Fitting a Minibinder to a DUF4168 Domain-Containing Protein

A surface that mixes hydrocarbon with charge poses two problems at once: a binder must cover the nonpolar patches closely without stranding the charged groups beside them. The helical face of this DUF4168 domain-containing protein from Cytophagia is such a surface. The structures and binding changes described here are a computational model's predictions, not observations.

The target sequence is: MMKNLTKAVLVCLMVTLTSTAVRAQGITDQDMKDYAIIMLAQKAITDKISPYVNDLIEKQDGIDGNRYAELDAAAKGDINKLPADATDFEKQFYGIVQKRVKDRTDAAGVVVNSLAKYSLGASAYNAVKKAYASGGDTKAKIDAMMAELVTEKP

The starting binder, 67 residues long, is: QDFIDDDDDEVEFYEEEFFPVLDGLFPKLIAYSKSKKSKELIELLDEFADLAVDIYIELKEIEEENN

The predicted pose of the binder on its target:
Amino acid sequence: MMKNLTKAVLVCLMVTLTSTAVRAQGITDQDMKDYAIIMLAQKAITDKISPYVNDLIEKQDGIDGNRYAELDAAAKGDINKLPADATDFEKQFYGIVQKRVKDRTDAAGVVVNSLAKYSLGASAYNAVKKAYASGGDTKAKIDAMMAELVTEKP
Amino acid sequence: QDFIDDDDDEVEFYEEEFFPVLDGLFPKLIAYSKSKKSKELIELLDEFADLAVDIYIELKEIEEENN
Repeated sequence: MMKNLTKAVLVCLMVTLTSTAVRAQGITDQDMKDYAIIMLAQKAITDKISPYVNDLIEKQDGIDGNRYAELDAAAKGDINKLPADATDFEKQFYGIVQKRVKDRTDAAGVVVNSLAKYSLGASAYNAVKKAYASGGDTKAKIDAMMAELVTEKP
Repeated sequence: QDFIDDDDDEVEFYEEEFFPVLDGLFPKLIAYSKSKKSKELIELLDEFADLAVDIYIELKEIEEENN
């Protein structure tokens, strides 16, 4: 009962939404593939941030990963919200690391904007980004394209 | 808006000299995706990521020194 009726309703809705979403926004499959490649490039940059931060912490005497995580959980990037027990050294180190994280996050943003400008274009990029954030068929298609691009094939 | 608003001549110089090299890589990334050699694409993305971050940080430091 639930399997057949629910599947039939979902398929009809997905087909309807897919057709309407693609035509209404003018988003092409090539636009989605270009977006997927840009997202992989962004991910290649942002995935390096945590190992980089871990290395900074590991090399710094006087603090470890657990203590840094406590500081970050409280501050969430705002040095003024560090816990009352944060030392002057801990505040300075947290600020340095957060600047390094911000610089690399900003670098990823500049790269994404440059790649979008010289590929599908800023307008199409922003339309795909909005549609991806809304989820549904566009997100599913782009996620599948990203997975296919990085999966080895015989 | 995700675009950087930057009219500084020195930053524009680095974007004109360094980013065209990076933009030349984007069509190659697309070509590799069509060849479906995922290991080579992953390695290219890894090298691209390191280069792109290094260039951005260098450009930002030059901008900060000039302000």

The binder presents two helices. The first lies against target I37, S114, L115 and Y118. The second runs from target L149 and V150, across A41 and I45, to A107 and V110, forming salt bridges with target K48 and D103. Each design below edits the running best and is compared with it.

Applied to the starting binder, Y56→F/K60→R is predicted to benefit binding. Both positions lie in the second helix. Without its hydroxyl, the ring at 56 still covers target D106, A107 and V110, and adds D103. Binder K60 pairs with target D103 but sits near the like charge of K99, whereas arginine, with its broad guanidinium group, bridges both D103 and D106. Either edit could account for the gain, and both are carried forward.

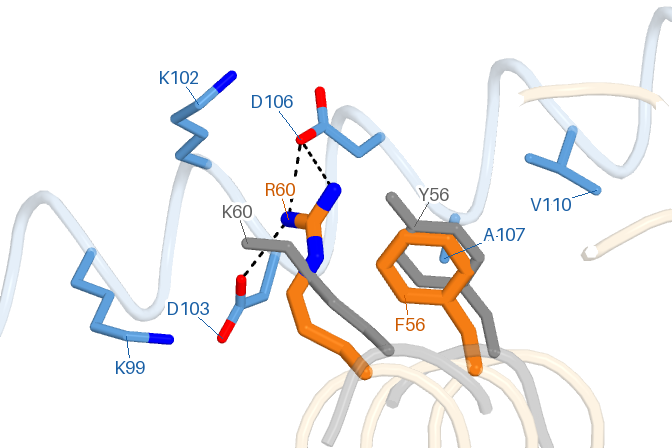
Y56→F/K60→R beside target D103, D106, A107 and V110, with old side chains gray, new ones orange and target residues blue. Dashes in these pictures mark polar contacts in a single prediction; only those that persist from model to model count as bonds in the text.

Predicted binding after F48→G/V53→T is sharply reduced. In the running best, binder F48 rests on target V111, and binder V53 on target I45 and R104. The variant cannot be placed reliably on the target. Glycine removes a ring and loosens the second helix, while threonine puts a hydroxyl against hydrocarbon, so both edits plausibly do harm.

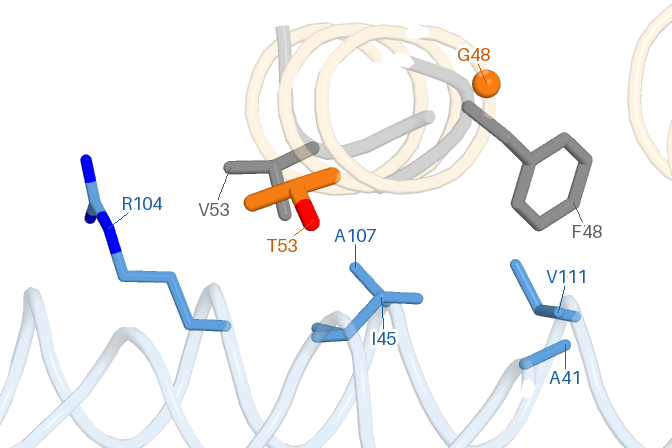
F48→G/V53→T overlaid on the earlier pose, near target I45, R104 and V111.

Consider D6→N/F26→Q, which is predicted to hurt binding severely. Binder D6, in the opening loop, forms a salt bridge with target K117, and binder F26, in the first helix, lies against target L115 and Y118. Neutral amides can replace neither the charge nor the nonpolar face, which may be why no dependable arrangement of the complex emerges.

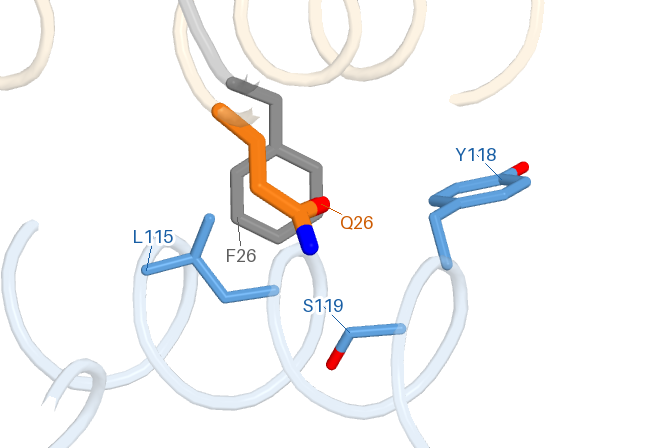
F26→Q beside target L115, Y118 and S119.

Modelling F19→Q/L29→A suggests better binding. Glutamine at 19 still lies against target Y118, so this first-helix contact apparently needs no ring. Binder L29 has no lasting partner, and alanine merely grazes target I37. Binder L22 gains contact with target S114, while binder R60 comes near the like charge of target K102. These shifts do not clearly explain the gain. The design becomes the running best.

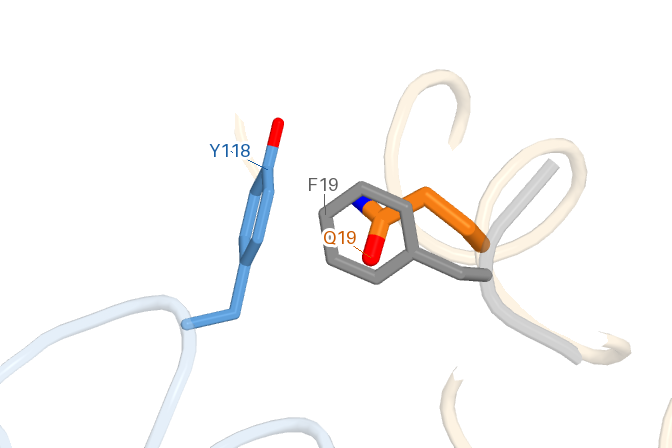
F19→Q beside target Y118.

One would expect the F26→L/V53→I variant to bind about as tightly as the running best. Leucine at 26 keeps target I37 and L115 but gives up the ring's contacts with D34 and S119. Isoleucine at 53, one carbon larger than valine, extends from target R104 to I45 and K48. A loss on one helix may offset a gain on the other. Neither edit is kept.

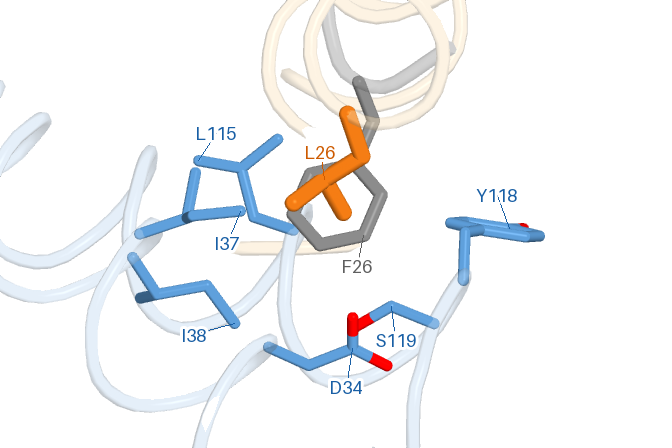
F26→L among target D34, I37, L115 and S119.

The pair L41→F/A49→P is predicted to be highly detrimental. Binder L41 ordinarily meets target L149, and binder A49 nestles against target A44, I45 and K48. The variant has no trustworthy pose. Proline lacks the backbone hydrogen needed in the middle of a helix and is a likely culprit, although the bulkier ring at 41 may also fit poorly.

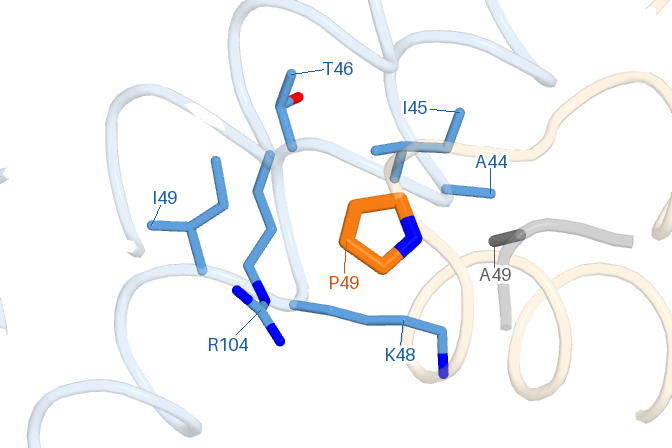
A49→P overlaid on the earlier pose, near target A44, I45 and K48.

After V11→I/D46→S, computed binding is greatly reduced. Binder V11, early in the first helix, touches target N113, and binder D46, in the second, pairs with target K48. One edit adds bulk and the other removes a charge, but with no convincing complex to inspect, this design alone cannot show which matters.

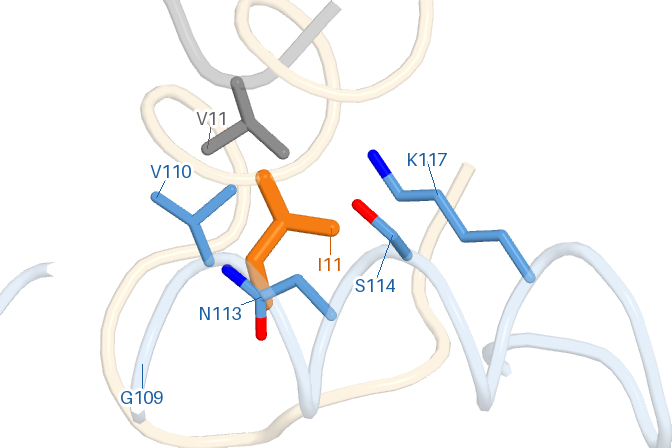
V11→I overlaid on the earlier pose, near target V110, N113 and S114.

Now take D9→E/V21→A/S38→P, which is predicted to hurt binding badly. Positions 9 and 21 have no lasting target contact before or after. Binder S38, at the start of the second helix, hydrogen-bonds to the backbone of target L149 and T151; proline loses those bonds and simply leans on L149 and E152. Binder F56 also slips away from target D103. The contacts do not settle which edit causes so large a decline.

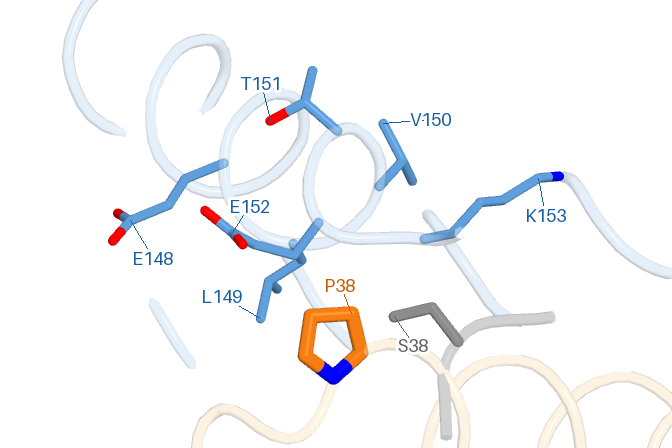
S38→P beside target L149, V150, T151 and E152.

Calculations on L22→V/S38→P/I42→R suggest better binding. Valine at 22 keeps target S114 and L115 and adds Y118. Proline, which a helix tolerates well at its beginning, now rests on target V150, T151 and E152. Arginine at 42 preserves isoleucine's contact with target V150 and also hydrogen-bonds to its backbone, perhaps compensating for the bonds serine supplied. Proline at 38 is therefore acceptable in this company. All three edits are carried forward.

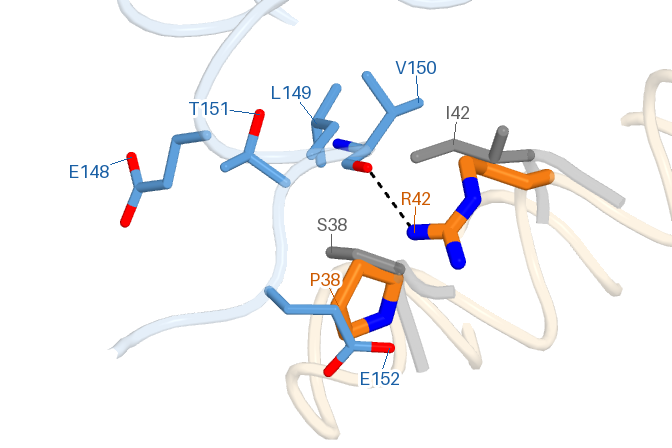
S38→P/I42→R beside target V150, T151 and E152.

Compared with the running best, L45→V/F48→E is expected to bind far more weakly, and its position on the target is unresolved. Binder L45 covers target L40 and A41, and binder F48 covers target A41 and V111. Valine shortens the reach, while glutamate brings a charge to a nonpolar patch. Both designs lacking F48 fare badly, which suggests that the ring matters, though neither isolates it.

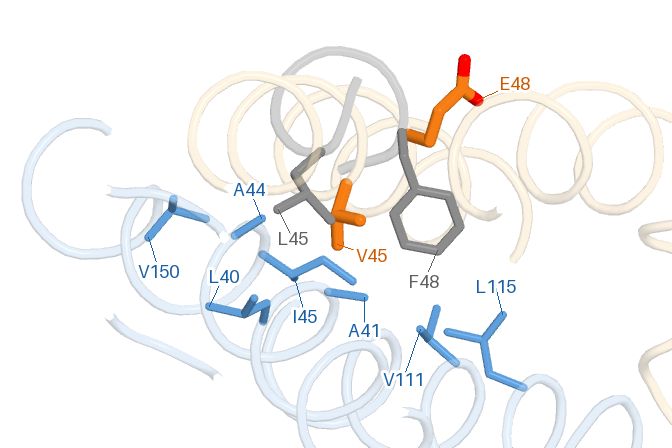
L45→V/F48→E overlaid on the earlier pose, near target L40, A41 and V111.

Applied to this binder, E16→I/A49→I/F56→V is predicted to be very damaging. Binder E16 has no regular partner, but isoleucine at 49 probably crowds the space alanine occupies against target A44, I45 and K48. Valine at 56 seems too small to span target D103, D106, A107 and V110. These remain inferences, since no reliable pose is found.

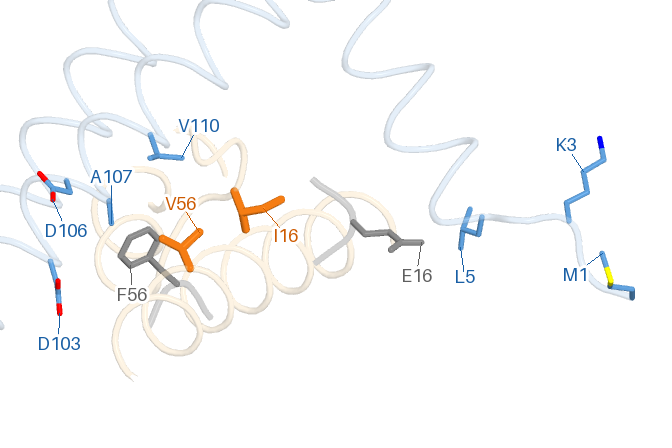
E16→I/F56→V, with target residues including D103, D106, A107 and V110.

With L25→F/V53→I, predicted binding is improved. Leucine at 25 touches only target L115, whereas phenylalanine also reaches I37 and A41, tying together nonpolar residues on two target helices. Isoleucine at 53 again adds target I45 and K48 to R104. The fuller packing apparently outweighs a lost salt bridge between binder K36 and target E148. Since V53→I also appears in a neutral design, F25 may be the key, but it is never tested alone. This becomes the running best.

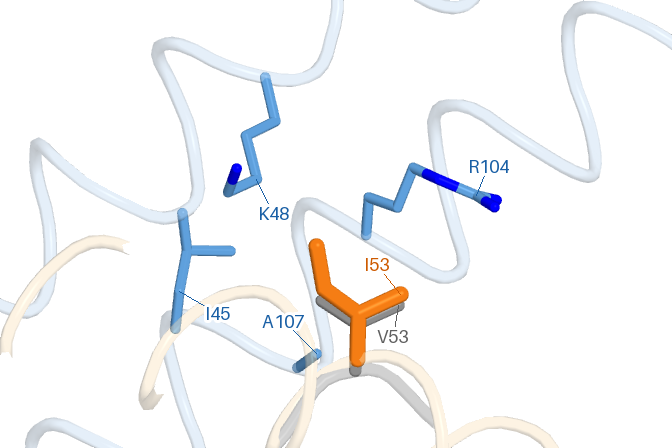
V53→I among target I45, K48, R104 and A107.

Turning to D7→L/D46→S, the model predicts little change in binding. Loop position 7 stays clear of the target with either side chain. Serine at 46 replaces the salt bridge to target K48 with a hydrogen bond, which seems to suffice, perhaps because binder D50 is also near that lysine. This shifts suspicion for the earlier V11→I/D46→S result toward V11→I. The running best stands.

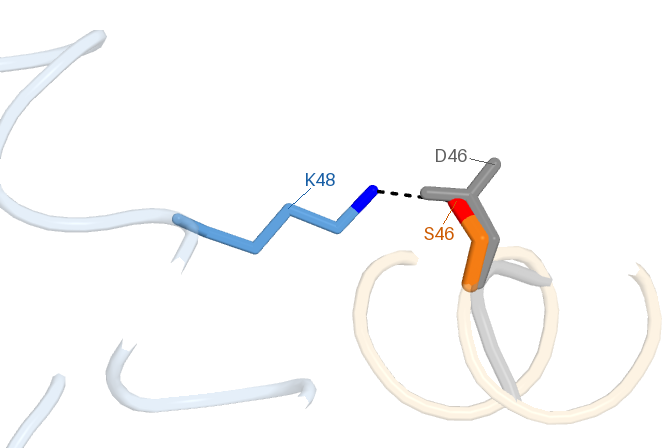
D46→S beside target K48.

Modelling D23→L/A31→V suggests essentially unchanged binding. Binder D23 hydrogen-bonds to target Y118, whereas leucine only brushes it, and position 31 remains out of contact. Binder Q19 picks up contact with target Y118, possibly softening the loss, while the opening loop gives up some contacts with target N126 and K129. The edits are set aside.

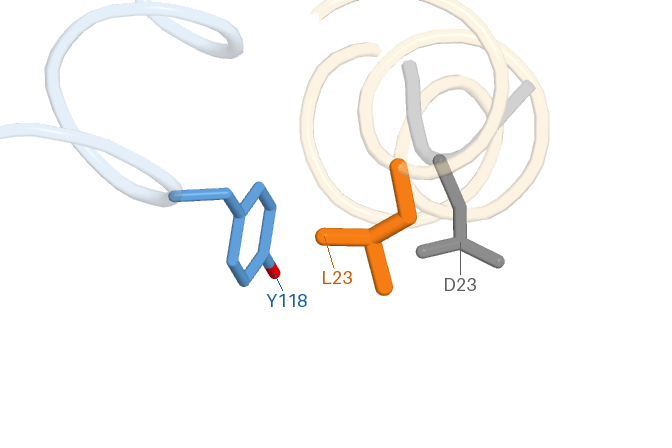
D23→L beside target Y118.

One would expect A31→V/D46→S to bind much as the running best does. Valine at 31 again finds no partner, and serine at 46 again hydrogen-bonds to target K48. An exposed salt bridge competes with water and may be worth little more than a neutral polar contact. Neither edit is retained.

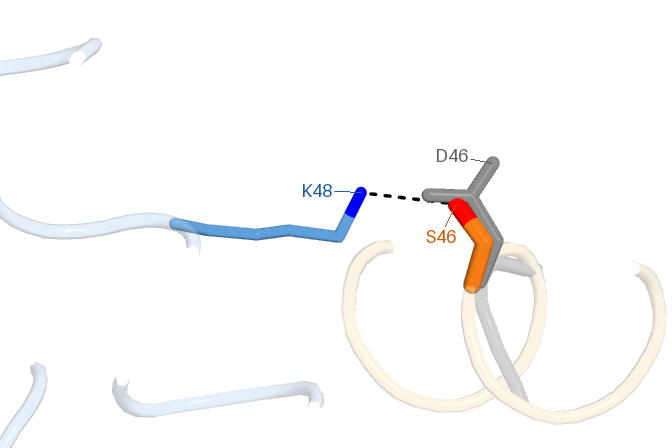
D46→S next to target K48.

The combination E43→K/D46→S/I57→V is predicted to be neutral for binding. The charge reversal at 43 occurs away from any persistent contact, and serine at 46 keeps a hydrogen-bonded link to target K48. Binder I57 only skims target D103 and R104, so valine, which skims R104 alone, has little to lose. The running best is unchanged.

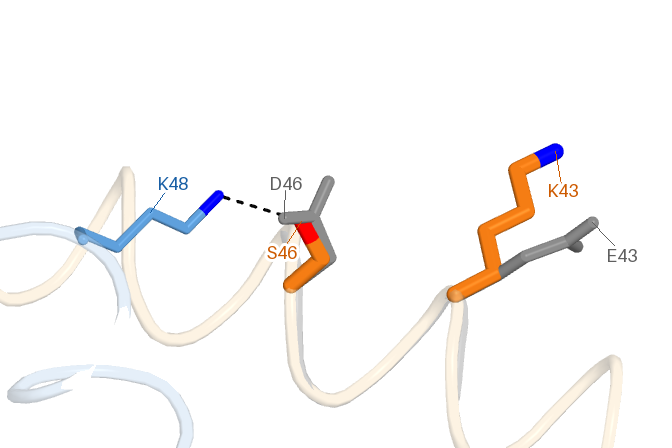
E43→K/D46→S with target K48.

Computed binding after P27→Y/I57→L is about the same. Binder P27 lies against target Y118, but tyrosine finds no lasting contact, and binder V22, D23 and F26 also lose their hold on Y118. Leucine at 57 settles against target D103, and binder Q19 and L45 gain contacts with target Y118 and A44, respectively. The changes may balance, and the edits are not kept.

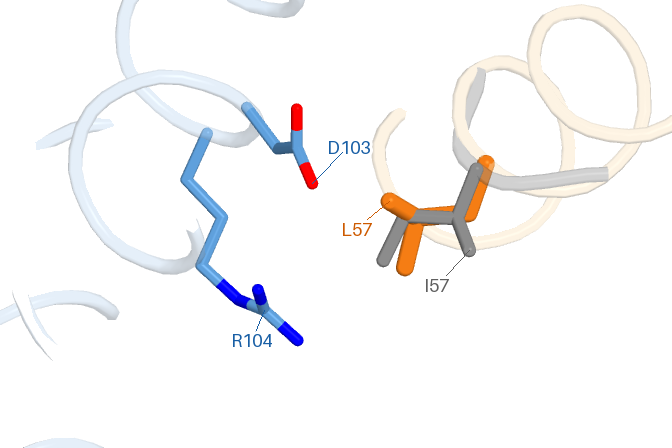
I57→L beside target D103 and R104.

The best design overall is thus the one completed by L25→F/V53→I, which also carries F19→Q/L22→V/L29→A/S38→P/I42→R/Y56→F/K60→R. It is predicted to bind far better than the starting binder, and its interface is modelled with confidence.

Its sequence is: QDFIDDDDDEVEFYEEEFQPVVDGFFPKAIAYSKSKKPKELRELLDEFADLAIDIFIELREIEEENN

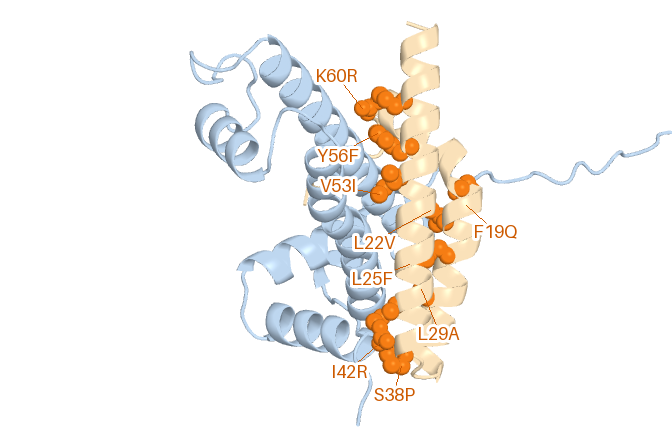
The final complex, with the target pale blue, the binder pale orange and side chains that differ from the start as orange spheres.

The predictions favor a nonpolar center built from both binder helices. Phenylalanines at 25, 26 and 48 cover target I37, A41, V111 and L115, supported by V22, L41 and L45. Farther along, a small alanine at 49 and isoleucine at 53 fit against target I45, and a ring at 56 covers target A107 and V110. At the edges, the favored design places R60 against target D103 and D106, R42 against the target V150 backbone and E152, and acidic residues near target K48 and K117. Position 46 accepts serine as well as aspartate, and positions 7, 31, 43 and 57 appear tolerant.

The predictions disfavor designs that put polar groups at 26, 48 or 53, shrink 45, 48 or 56, enlarge 11, 41 or 49, or place proline in mid-helix. Because these edits come in combinations, each warning is provisional. Together they point to a binder that fills the nonpolar center without crowding it and meets the surrounding charges with polar partners.